# A minibinder on the helical face of an anti-sigma factor antagonist

The binder covers a largely helical surface of its target, an anti-sigma factor antagonist from Pseudonocardiaceae, where nonpolar side chains lie among serines, threonines and glutamines. The 91-residue minibinder meets this surface with its first two helices and the following loop.

Target sequence: MMSRMSSAEFQSLSIEVGQGPSGPVLSVRGEVDTVTAPELQAGVEQAMPGSGRVLVVDLSGVTFLSSAGLSVLVQAHQRAGEAGCEVRIVTNASTARVFQLTGLTETLRLFDSADAAREA

Starting binder: SNELKKTAAEAFDIQIEIQEAEDESEAMKKAKKVMKKVIKLFVGPLTIENIKKIIKVMKKVRKEIKKVGDKKIEKKIKKVIKALEKYVANN

The two are predicted to dock like this:
């Protein structure tokens, strides 16, 4: 018996929400592209904390990060600033280049590990 | 807004394409430098005043890319400029 998978079932993005000492941790795995970026945006919006708190967006499990995904993260940064909270982003080797190429390393709060993001 | 988020993504694509371009002309070097200013403005507050600054700086990038002769990148820049001008006119 063959089953047909929908495009949503072929999404290679998973998001888990956990808790860190200063606020929620959004753990992201897979590919963030034009198709999956809305899922990242929804996760960020749902997890965005109140004033004085921190949202950690952990991209250590992300294998590809498109400009659509970058735009979600930049919007999250802007909204956090308006809300009086902070967004911290954990990068990996696969995603570090796109932050470097776009020059976002100077403006976004990027960390090499979840521990570094938590202790900042 | 969703409109500005989409336009920012397009600007990030342009920045990546410009940074990875193999052209070594002085015009491309200047485009790379000026495009970094565009990205910094997109990360900051997106007030109408700042969006107008983005348009002005994007037009400078377009001028340099036109000298390079990269029609694909120039077309993408024109699209971003048009989207931002429309946003300013409607807000």
């Amino acid at each position: 018996m063959m089953s047909r998978m929908s495009s949503a079932e072929f999404q290679s993005l998973s998001i888990e929400v956990g808790q860190g000492p200063s606020g929620p941790v959004l753990s992201v795995r897979g590919e963030v592209d034009t198709v999956t970026a809305p899922e990242l945006q929804a996760g960020v919006e749902q997890a965005m904390p109140g004033s004085g708190r921190v949202l950690v967006v952990d991209l250590s499990g992300v294998t590809f990060l498109s400009s659509a995904g970058l735009s979600v993260l930049v919007q999250a940064h802007q909204r956090a600033g308006e809300a009086g909270c902070e967004v911290r982003i954990v990068t990996n080797a696969s995603t570090a280049r796109v932050f470097q190429l776009t020059g976002l390393t100077e403006t976004l709060r990027l960390f090499d590990s979840a521990d570094a993001a938590r202790e900042a | 807004s969703n409109e500005l988020k989409k336009t920012a993504a397009e600007a990030f694509d342009i920045q990546i394409e410009i940074q990875e371009a193999e052209d070594e002309s002085e015009a491309m070097k200047k485009a790379k430098k000026v495009m970094k200013k565009v990205i910094k403005l997109f990360v900051g507050p997106l007030t109408i005043e700042n969006i107008k600054k983005i348009i002005k700086v994007m037009k400078k990038v377009r001028k340099e890319i036109k000298k390079v002769g990269d029609k694909k990148i120039e077309k993408k820049i024109k699209k971003v400029i048009k989207a931002l001008e429309k946003y300013v006119a409607n807000n």

Nothing here is measured in a laboratory: the structures are predicted, and each effect is judged from the computed interface. Each step makes one mutation in the binder and is compared with the best design so far.

## The binder's helices

Q: What does A8V do in helix 1, opposite the target's Ser71?

A: It comes out behind in the prediction and is dropped. Valine rests against Ser71, which alanine only grazes, but contacts shift nearby. The binder's Phe12 reaches additional target residues, while its Lys5 loses side-chain packing with Ser71 and Val72, and its Asp13 loses a backbone hydrogen bond to Ser67. These shifts may outweigh the gain.

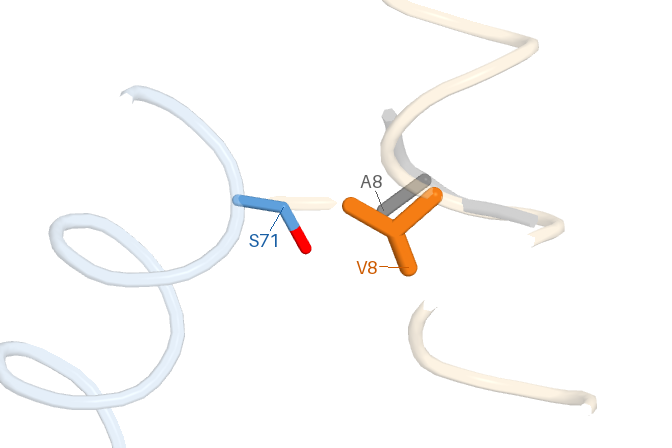
A8V beside Ser71, with the old side chain gray, the new one orange and target residues blue. The close-ups each come from a single predicted structure, whose polar contacts are dashed; the text follows the consensus of the predictions, so the two can differ.

Q: How does I39Y fare in helix 2?

A: It is computed to be strongly unfavorable and is discarded. Isoleucine just brushes the target's Thr102 and Leu104; with tyrosine, the binder cannot be placed reliably. The large ring may not fit, though there are no dependable contacts to confirm this.

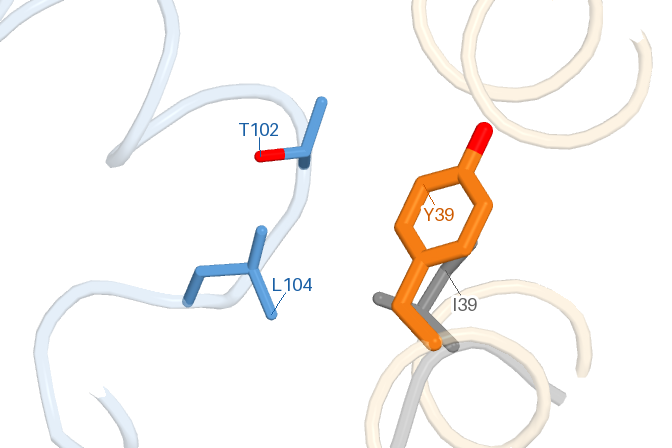
I39Y with the target's Thr102 and Leu104.

Q: Does V80I, in helix 4, matter?

A: The prediction is essentially unchanged, so valine stays. Neither side chain holds a lasting contact with the target, although the binder's Lys5 slips off the target's Val72.

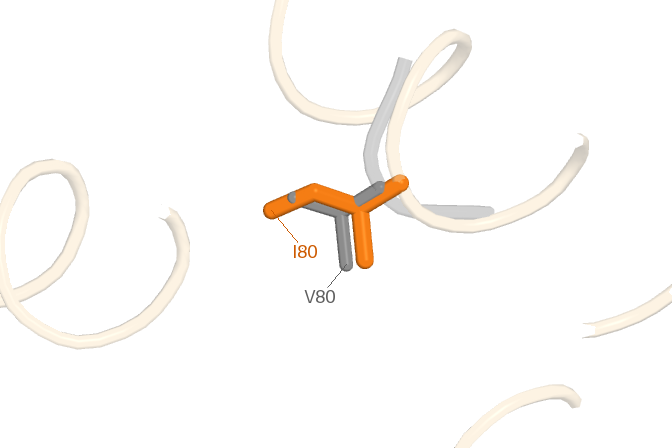
V80I, with no target residue near enough to draw.

Q: What happens with V43F, at the end of helix 2?

A: It is predicted to diminish binding sharply and is rejected. Valine nestles against the target's Val74 and Thr107 and makes a backbone hydrogen bond to Gln78. Phenylalanine leaves the binding arrangement uncertain, perhaps because the site has no room for a ring.

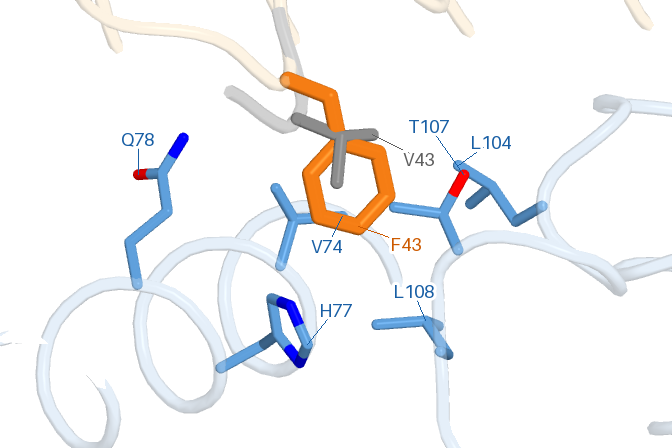
V43F among the target's Val74, His77, Gln78, Leu104, Thr107 and Leu108.

## Around the target's Ser71 and Val74

Q: What follows from F12L, in the middle of helix 1?

A: It comes out ahead in the prediction and is carried forward. Leucine keeps phenylalanine's contacts with the target's Leu70 and Ser71, and exchanges Val74 for Thr102 and Leu104. The backbone hydrogen bond to Ser67 passes from the binder's Asp13 to its Ala9. A smaller aliphatic side chain may let the helix settle more comfortably.

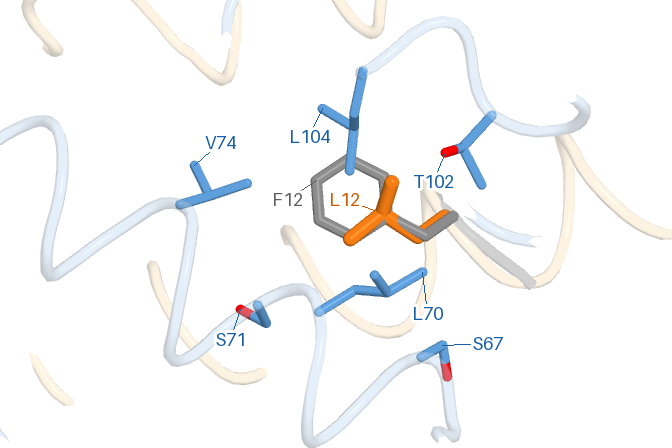
F12L with the target's Ser67, Leu70, Ser71, Val74, Thr102 and Leu104.

Q: How does flexible methionine do in V43M?

A: The design falls far behind in the prediction, and valine is retained. Methionine keeps the target's Val74 and Thr107 and extends to His77, Leu104 and Leu108, but the backbone hydrogen bond to Gln78 disappears. Together with V43F, this suggests that a larger side chain pushes the helix end out of position.

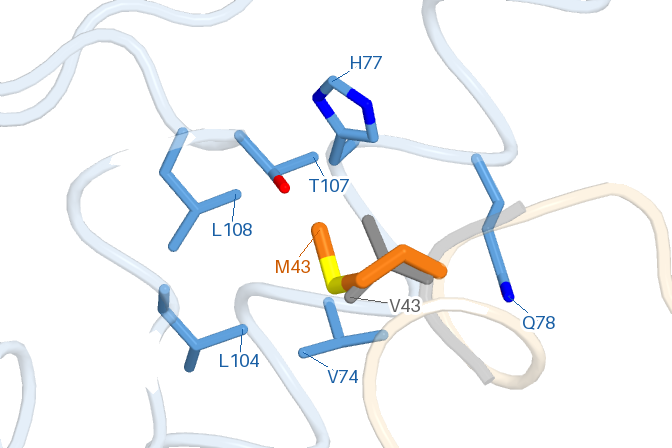
V43M among the target's Val74, His77, Gln78, Leu104, Thr107 and Leu108.

Q: What does K5L do near the start of helix 1?

A: It is predicted to boost binding and joins the best design so far. Lysine hydrogen-bonds to the target's Gln41 and lies against Gln41 and Ser71. Leucine gives up Gln41, preserves the backbone hydrogen bond to Ser71, and fits against Ser71, Val72 and Gln75. Covering Val72 with nonpolar atoms is plausibly worth more than lysine's hydrogen bond, which must compete with water.

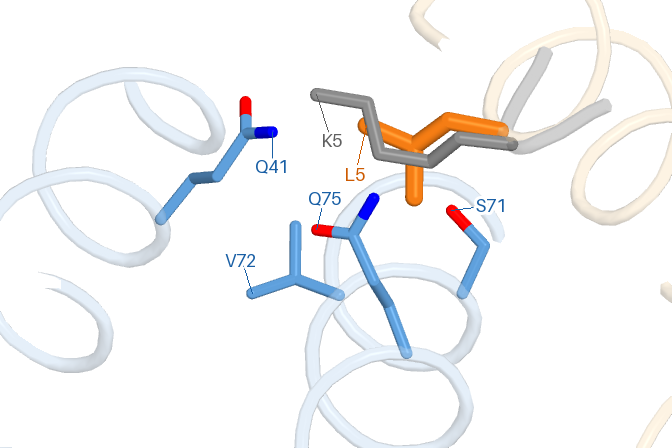
K5L with the target's Gln41, Ser71, Val72 and Gln75.

## The loop and the flanking helices

Q: What comes of G44K, in the loop after helix 2?

A: It is computed to be neutral and is not kept. Both residues make a backbone hydrogen bond to the target's Gln78, which needs no particular side chain. The binder's Val43 loses touch with the target's Val74 at no apparent cost.

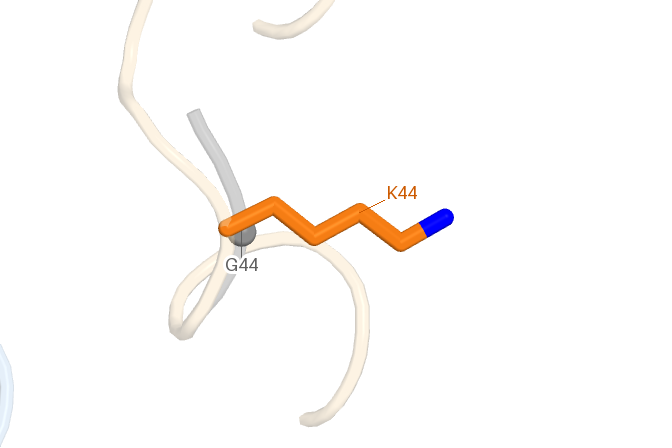
G44K, with no target residue near enough to draw.

Q: And L46I, further along the loop?

A: The two designs come out level in the prediction, so leucine remains. Either isomer leans on the target's Gln78, suggesting that the branch point matters little here.

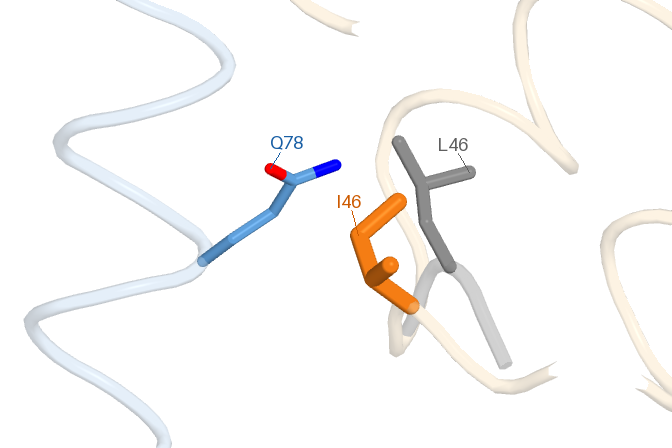
L46I beside the target's Gln78.

Q: What does A8V do now that the binder has Leu5 and Leu12?

A: It is computed to be favorable and is adopted. Valine again turns a glancing touch on the target's Ser71 into real packing, this time without disturbing other contacts. Positions 5 and 12 sit about a helical turn to either side, so the leucines may accommodate it better. The steps do not show which of them is responsible.

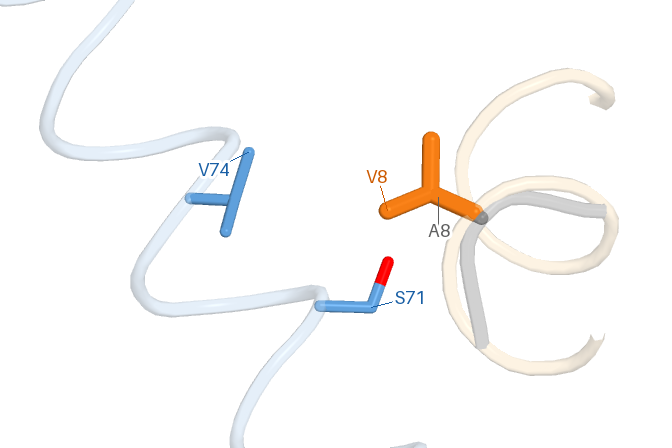
A8V with the target's Ser71 and Val74.

Q: What is the effect of K40N in helix 2?

A: Predicted binding hardly moves, and lysine stays. Lys40 lies against the target's Glu106 and forms a salt bridge with it, whereas asparagine only skims Gly103 and Thr107. The binder's Lys36 takes over the salt bridge, which may offset the loss.

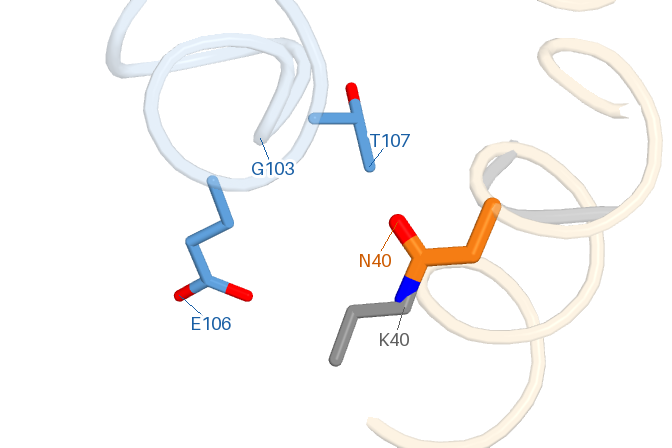
K40N with the target's Gly103, Glu106 and Thr107.

Q: How does L46I fare with Val8 in place?

A: Again the prediction is about even, and the mutation is set aside. Isoleucine keeps leucine's contact with the target's Gln78, while the binder's Gly44 loses its backbone hydrogen bond to that residue, which therefore seems dispensable.

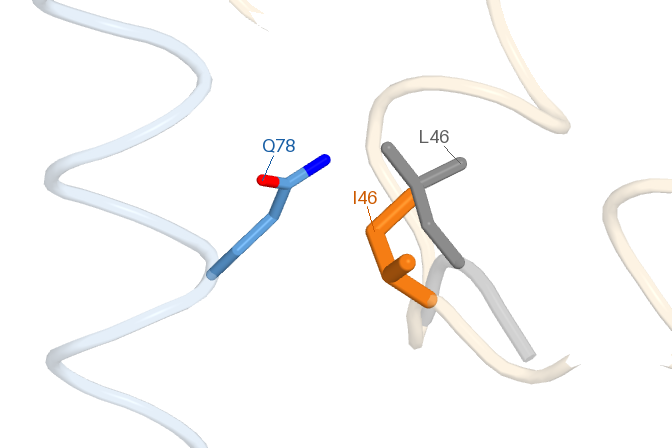
L46I next to the target's Gln78.

## Near the target's Leu101, Thr102 and Gln78

Q: What does an aromatic ring do in Q19F, late in helix 1?

A: It makes no clear difference to predicted binding, so glutamine is kept. Both side chains lie on the target's Leu101, and the ring finds no new partner. The binder's Leu12 picks up the target's Leu104, while its Ala9 loses the backbone hydrogen bond to Ser67.

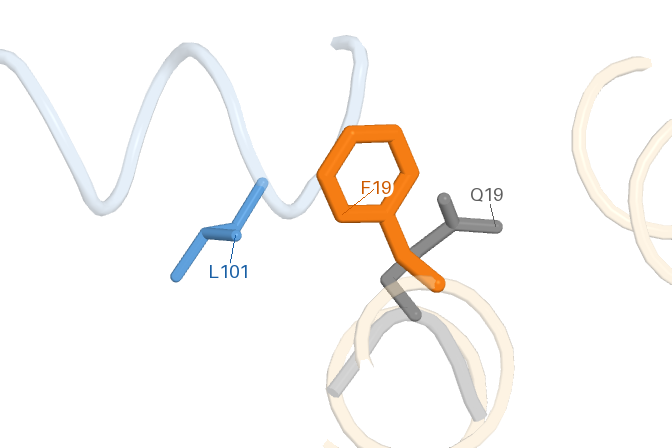
Q19F beside the target's Leu101.

Q: Does the branching change in L12I matter?

A: It is computed to be roughly neutral and is not adopted. Isoleucine retains the target's Leu70 and Ser71 and trades Thr102 for Ser67. Either aliphatic shape appears to fit.

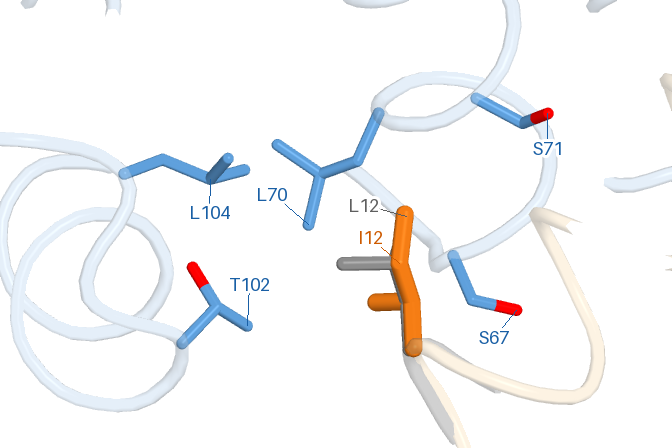
L12I with the target's Ser67, Leu70, Ser71, Thr102 and Leu104.

Q: What happens when L12F restores the original ring?

A: It is predicted to diminish binding, and leucine stays. Phenylalanine adds the target's Ser67, Val74 and Leu104 to leucine's partners. However, the binder's Gln19 parts from the target's Leu101, and its Val43 from His77. The ring may wedge the surfaces apart, so touching more residues need not mean a better fit.

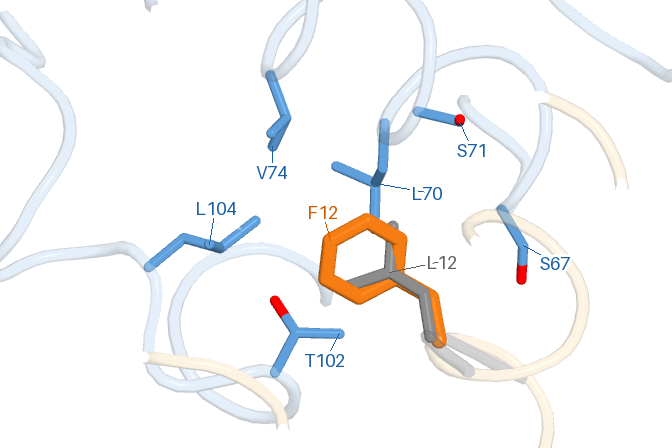
L12F with the target's Ser67, Leu70, Ser71, Val74, Thr102 and Leu104.

Q: Back in the loop, what does G44N do?

A: It comes out level in the prediction, and glycine remains. As with lysine, the backbone hydrogen bond to the target's Gln78 survives, while the binder's Val43 loses contact with the target's Val74.

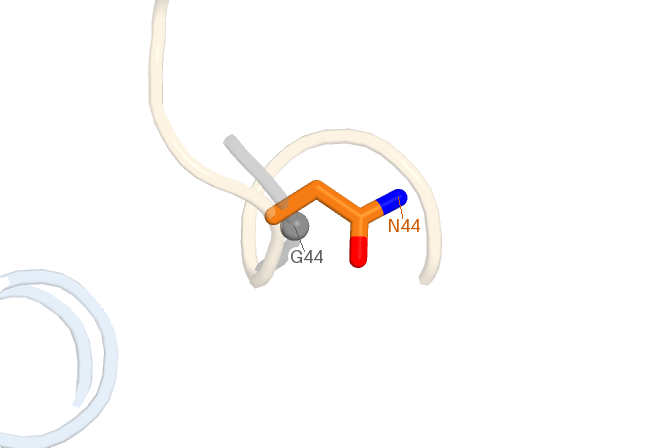
G44N, with no target residue near enough to draw.

Q: What results from shortening a helix 1 side chain with Q15S?

A: Computed binding is much the same, so glutamine stays. Gln15 hydrogen-bonds to the backbone of the target's Leu101 and rests on Thr102, which serine scarcely reaches. New contacts, from the binder's Ile16 to the target's Val98 and from its Ile39 to Leu104, may compensate.

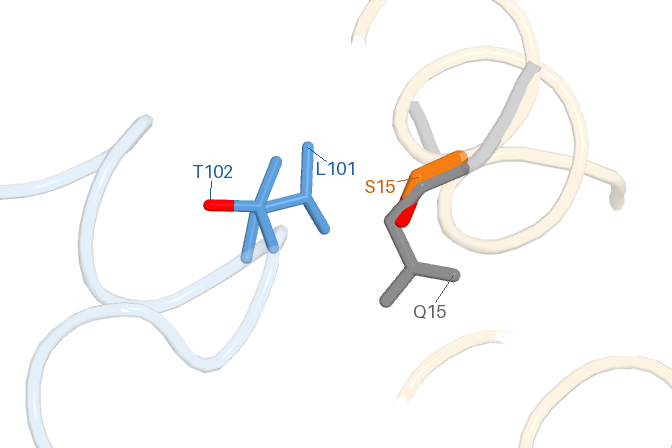
Q15S with the target's Leu101 and Thr102.

## The whole interface

The best design overall carries K5L+A8V+F12L. It comes out far ahead of the start in the prediction, with a confidently modelled interface.

Final binder: SNELLKTVAEALDIQIEIQEAEDESEAMKKAKKVMKKVIKLFVGPLTIENIKKIIKVMKKVRKEIKKVGDKKIEKKIKKVIKALEKYVANN

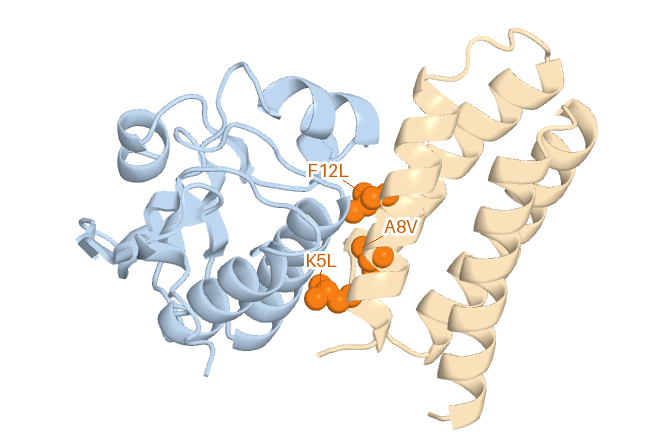
The final complex, with the target pale blue, the binder pale orange and side chains that differ from the start as orange spheres.

The predictions favor a stripe of medium-sized aliphatic side chains along binder helix 1. Leu5 covers the target's Ser71, Val72 and Gln75, and leucine or isoleucine at position 12 meets Leu70 and Ser71. Between them, valine at position 8 is favored with Leu5 and Leu12, but not with Lys5 and Phe12. The binder's Asp13, hydrogen-bonded to Ser67, and Ile16, against Leu101 and Thr102, also line the interface but are never varied.

In helix 2, the predictions favor compact Val43 against the target's Val74, His77 and Thr107, near the backbone hydrogen bonds to Gln78. Binder positions 15, 19, 40, 44, 46 and 80 tolerate the substitutions tried without computed gain. The thing to avoid appears to be excess bulk at close-fitting positions: phenylalanine at 12, tyrosine at 39, and phenylalanine or methionine at 43.